# Reading a minibinder interface on a MerR family regulator, mutation by mutation

The starting design is a 79-residue minibinder that lays two helices against its target, a bacterial MerR family transcriptional regulator.

Target sequence: MPQQYYSVDQVAELLDLHVRTVRGYVRDGRLKATRIGKQYRIAREDLEAFTGRPAPSSSPSAGPERRQAEASVIVRIDAIGPEATMRLTNTVMAAIAHGQDGGERLRVETVYDEERAVLKVIILGGLDSTAELLKIVNALIEQPE

Starting binder: RKEIIKIIKELLKILEKPQKAVFYKIKYILKGGNSNSASNKSPSGKDGKKILNKLLRLFYDINMFEMKLKKILKKLQQQ

Binder helix 1 rests against target A95, H98, K135 and I136. Helix 2 runs from the target's tail, around Q143, across A139 and L140 to A94 and R87. Throughout, residues numbered up to 79 are the binder's, and higher numbers are the target's.

All the structures and outcomes here come from computational prediction, and none is measured. Each step mutates the baseline, the best design so far.

## Step 1: N53Y/N63Y

Q: Binder N53 makes a backbone hydrogen bond to target Q143, and N63 touches A94. Is N53→Y/N63→Y predicted to be neutral for binding?

A: No, it's highly beneficial, and becomes the baseline. Y53 keeps the hydrogen bond and lies against Q143 and P144, while Y63 covers N90, M93 and A94. The rings probably bury more surface than the asparagines, though their shares can't be separated. Y60 also reaches N90, while the Y24–D101 hydrogen bond and K27–E132 salt bridge drop out.

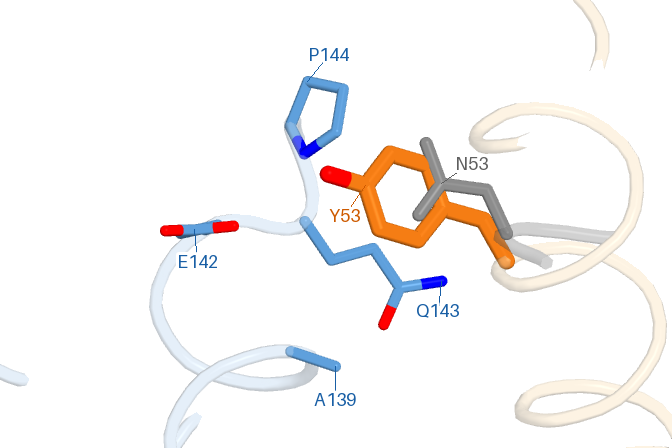
N53→Y beside A139, E142, Q143 and P144, with the old side chain gray, the new one orange and target residues blue. Each close-up shows one of several predicted models, with close polar atoms joined by dashes; the discussion ignores those that don't recur across predictions.

## Step 2: Y53S/M67T

Q: Y53 leans on Q143 and P144, while M67 has no consistent partner. Would Y53→S/M67→T help or hurt the modelled interaction?

A: Hurt. S53 adds a hydrogen bond to Q143 but gives up the ring's packing, likely a poor trade. T67 makes no lasting contact.

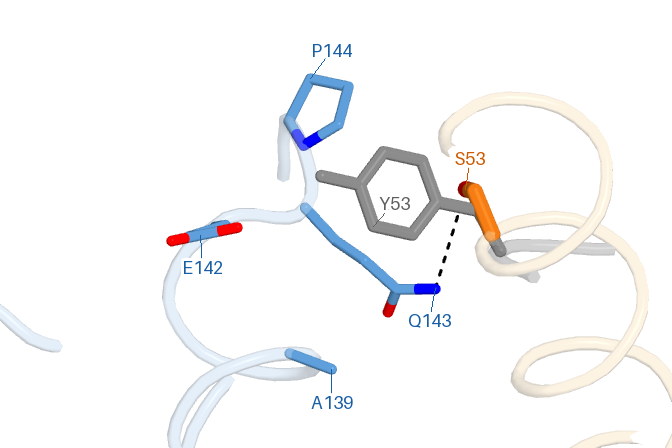
Y53→S with target A139, E142, Q143 and P144.

## Step 3: L52V

Q: L52 only grazes A139. Does L52→V weaken or strengthen the predicted association?

A: It weakens it. V52 grazes A139 too, so the contacts don't explain the loss. Valine's lower helix propensity may play a part.

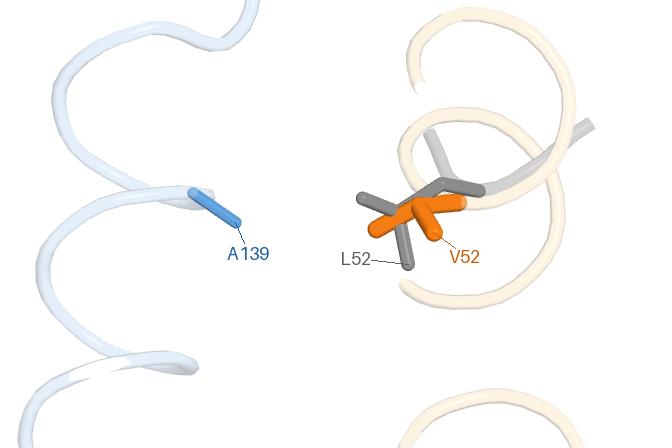
L52→V next to target A139.

## Step 4: F23L/L56F

Q: F23 touches A95, H98 and I136, and L56 sits against A139 and L140. True or false: F23→L/L56→F is predicted to outperform the baseline.

A: False, it underperforms. L23 loses I136, while F56 adds T91 and I136. The K49–E142 salt bridge and Y53's backbone hydrogen bond disappear, so the larger residue at 56 may be nudging helix 2 away from the target's tail.

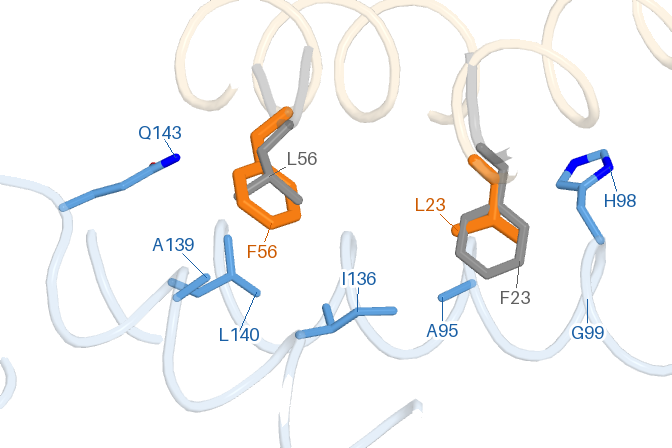
L56→F and F23→L among target A95, H98, I136, A139 and L140.

## Step 5: Y60W/Y63N

Q: Y60 contacts R87 and N90, and Y63 spans N90, M93 and A94. Is Y60→W/Y63→N neutral for computed binding?

A: No, it's detrimental. W60 keeps only R87, N63 keeps only A94, and neighboring M64 also leaves N90. Uncovering this stretch of target helix is the likely cost.

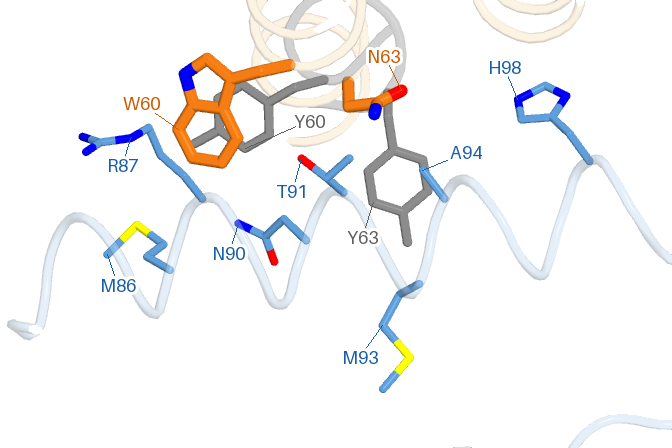
Y60→W and Y63→N facing target R87, N90, M93 and A94.

## Step 6: L52I/M64T

Q: L52 brushes A139, and M64 rests on N90. Would L52→I/M64→T be expected to help or hurt?

A: Hurt, by a lot. Neither new residue holds a target contact. Both branch at the beta carbon, which helices tend to disfavor, and threonine lacks methionine's reach, so shape and lost packing may both matter.

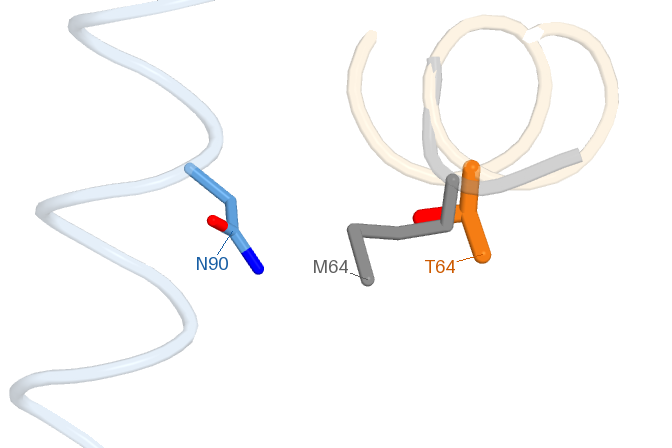
M64→T near target N90.

## Step 7: F59L/Y60R

Q: F59 nestles among T91, A94, A95 and H98, while Y60 meets R87 and N90. Does F59→L/Y60→R weaken or strengthen the modelled association?

A: It weakens it sharply, and the binder can no longer be placed reliably. With no new contacts to read, we can only infer a cause: two central rings are gone, and a positive charge arrives near target R87.

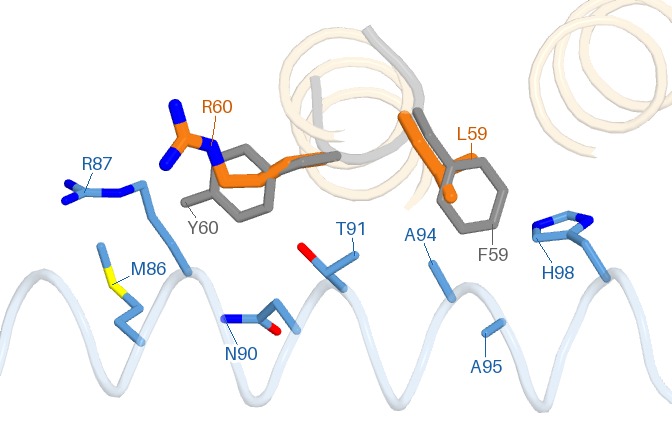
Y60→R and F59→L laid onto the earlier design's pose, with target R87, N90, T91, A94, A95 and H98.

## Step 8: R57D/Y60F

Q: In the baseline, R57 just skims Q143, and Y60 lies against R87 and N90. True or false: R57→D/Y60→F would bind better in the prediction.

A: True, and this becomes the baseline. D57 forms a salt bridge with R87 and a hydrogen bond to Q143, although Y53's backbone bond is lost. F60 keeps tyrosine's partners and adds M86. An acid plausibly suits the positive R87, and a ring without a hydroxyl suits the greasy M86, but neither is tested alone.

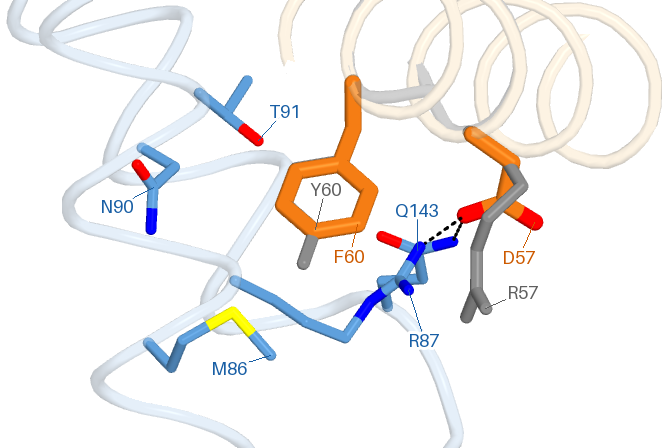
Y60→F and R57→D with target M86, R87, N90 and Q143.

## Step 9: F23L

Q: F23 now touches A95, H98, G99 and I136. Is F23→L by itself predicted to be neutral?

A: No, it's beneficial, and is carried forward. L23 touches only A95 and H98, so added contact isn't the explanation; perhaps leucine simply fits more comfortably. This points to L56→F as the trouble in step 4, although the baseline has since changed.

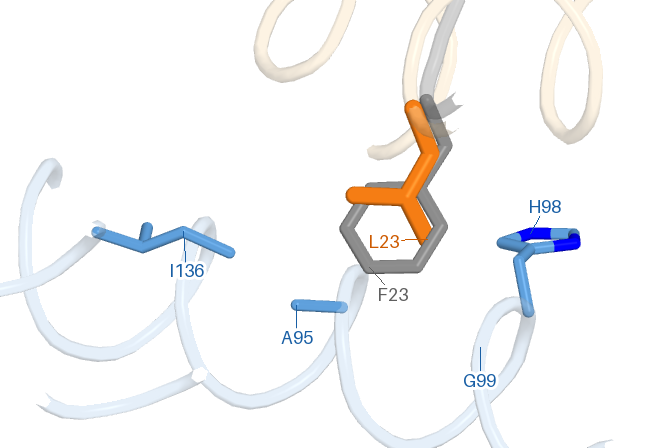
F23→L beside target A95, H98, G99 and I136.

## Step 10: F59S/M64T

Q: F59 covers T91, A94, A95 and H98, and M64 meets N90. Would F59→S/M64→T help or hurt predicted binding?

A: Hurt, severely, leaving no trustworthy bound arrangement. Both mutations replace large nonpolar side chains with small polar ones, probably hollowing out the interface. The result echoes steps 6 and 7, without isolating either position.

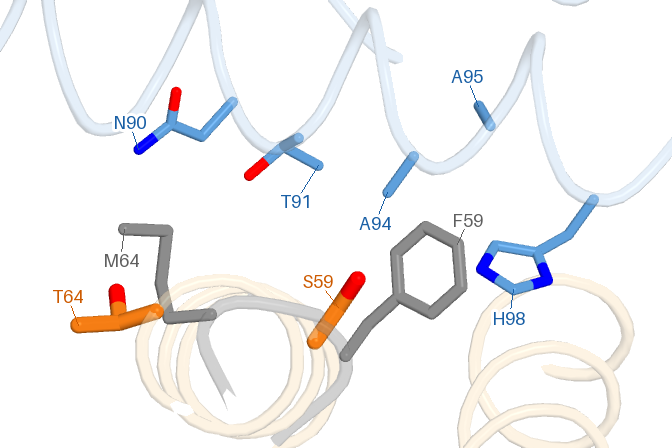
F59→S and M64→T with target N90, T91, A94, A95 and H98.

## Step 11: Q19G/K20R

Q: Q19 lies against H98, which K20 only brushes. Does Q19→G/K20→R weaken or strengthen the computed association?

A: It weakens it. R20 gains a hydrogen bond to H98's backbone and a salt bridge with D101, but G19 hardly reaches H98. Lost packing and glycine's tendency to loosen helices may outweigh the new bonds.

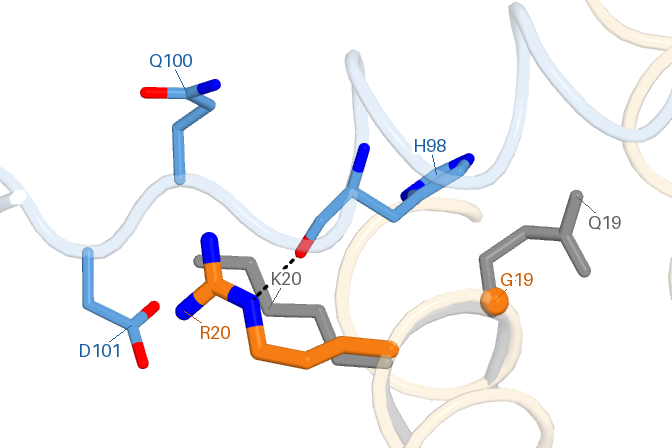
K20→R and Q19→G near target H98, Q100 and D101.

## Step 12: K20Q/K27S

Q: K20 grazes H98, while K27 rests against E132 and forms a salt bridge with it. True or false: K20→Q/K27→S is expected to beat the baseline.

A: False, it falls far behind. Q20 grazes H98 as before, but S27 loses the target altogether. The likelier cause is at 27, where serine has neither the length nor the charge to engage E132.

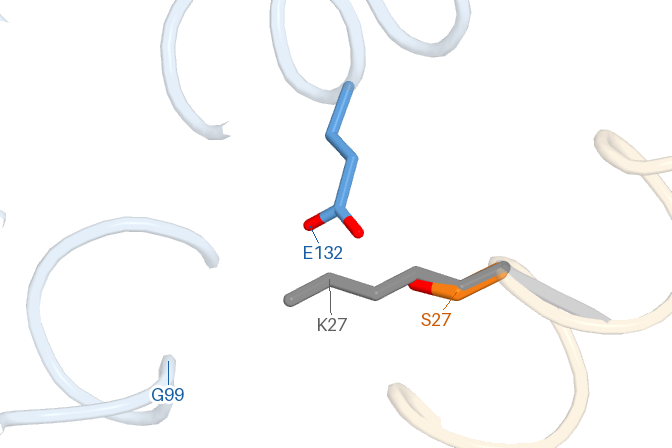
K27→S opposite target G99 and E132.

## Step 13: R1N

Q: R1, at the binder's tip, has no regular target contact. Is R1→N neutral for predicted binding?

A: Yes, essentially, and the baseline stays. N1 makes no lasting contact either, as expected away from the interface.

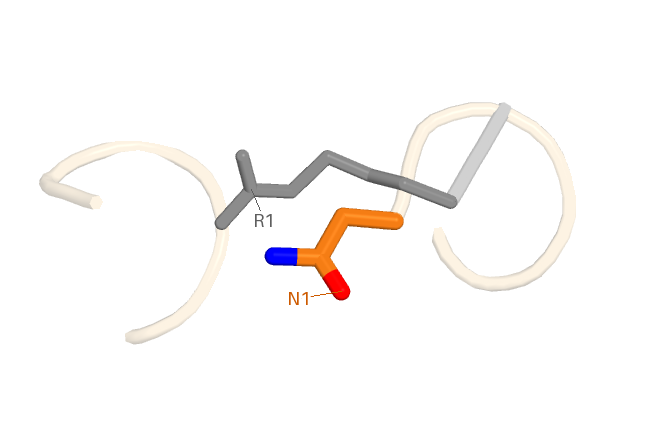
R1→N, with no target residue close enough to draw.

## Step 14: Q19G/N34E

Q: Q19 leans on H98, and N34 sits in a loop without a steady partner. Would Q19→G/N34→E help or hurt the modelled interaction?

A: Hurt. E34 finds no partner, and G19 makes only glancing contact with H98, so the glycine is the stronger suspect.

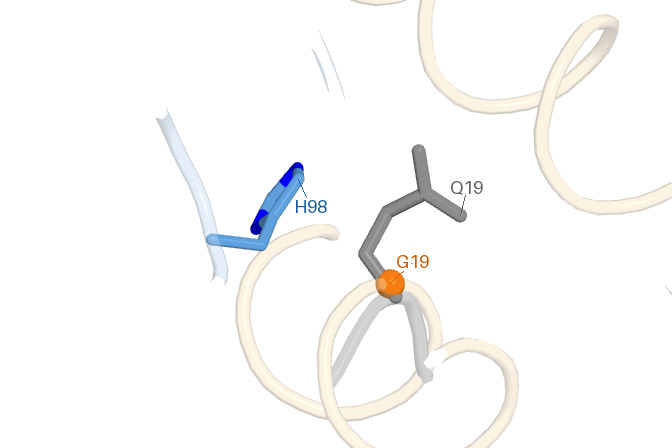
Q19→G beside target H98.

## Step 15: K6R/Q19G

Q: K6 stays clear of the target, while Q19 meets H98. Does K6→R/Q19→G weaken or strengthen the predicted association?

A: It weakens it. R6 stays clear too, and contact with H98 fades again. Q19→G has now lost alongside three different mutations, which suggests that glutamine earns its place.

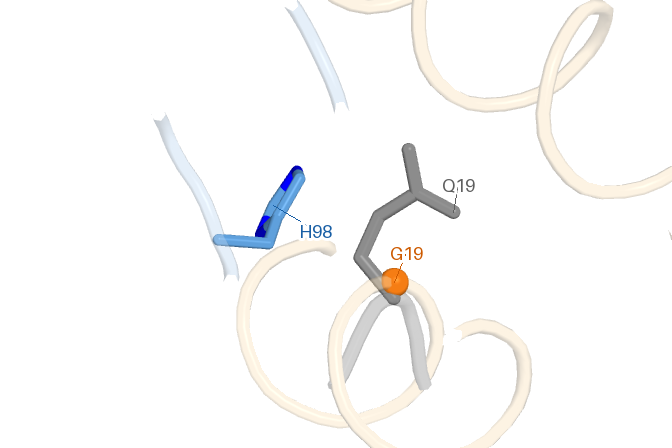
Q19→G and target H98.

## Step 16: Y53K/Y63V

Q: Y53 covers Q143 and P144, and Y63 covers N90, M93 and A94. True or false: Y53→K/Y63→V would outperform the baseline in the model.

A: False, it underperforms by a wide margin. K53 loses P144 and V63 loses M93. The K49–E142 salt bridge, D57–Q143 hydrogen bond and F60–N90 contact go as well, suggesting that the tyrosines help seat the whole helix.

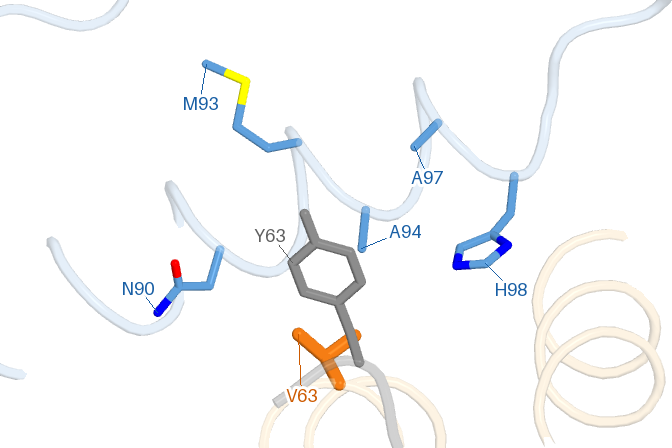
Y63→V with target N90, M93, A94, A97 and H98.

## What this target wants

The best design comes from step 9 and carries F23→L/N53→Y/R57→D/Y60→F/N63→Y. Its interface is modelled with confidence, and it is predicted to bind far better than the starting design.

Final binder: RKEIIKIIKELLKILEKPQKAVLYKIKYILKGGNSNSASNKSPSGKDGKKILYKLLDLFFDIYMFEMKLKKILKKLQQQ

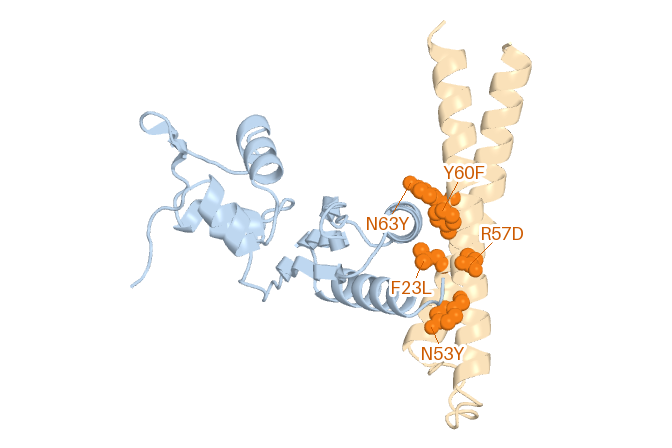
The final complex, with the target pale blue, the binder pale orange and side chains that differ from the start as orange spheres.

The predictions favor broad aromatic coverage from binder helix 2: Y53 on target Q143 and P144, F59 over T91, A94, A95 and H98, F60 on M86, R87 and N90, and Y63 on N90, M93 and A94. Leucine suits position 23 against A95 and H98, and apparently 56 against A139 and L140. The best design also keeps L30 on K135 and I136, M64 on N90, and Q19 and E66 at H98.

Around that core, the models favor complementary charges, with binder K27 at target E132, K49 at E142 and D57 at R87.

They disfavor beta-branched residues at 52 and 64, glycine at 19, serine at 27, extra bulk at 56, and giving up the rings at 53, 59, 60 or 63. Most of these lessons come from paired mutations, so the overall pattern is firmer than the case for any one residue.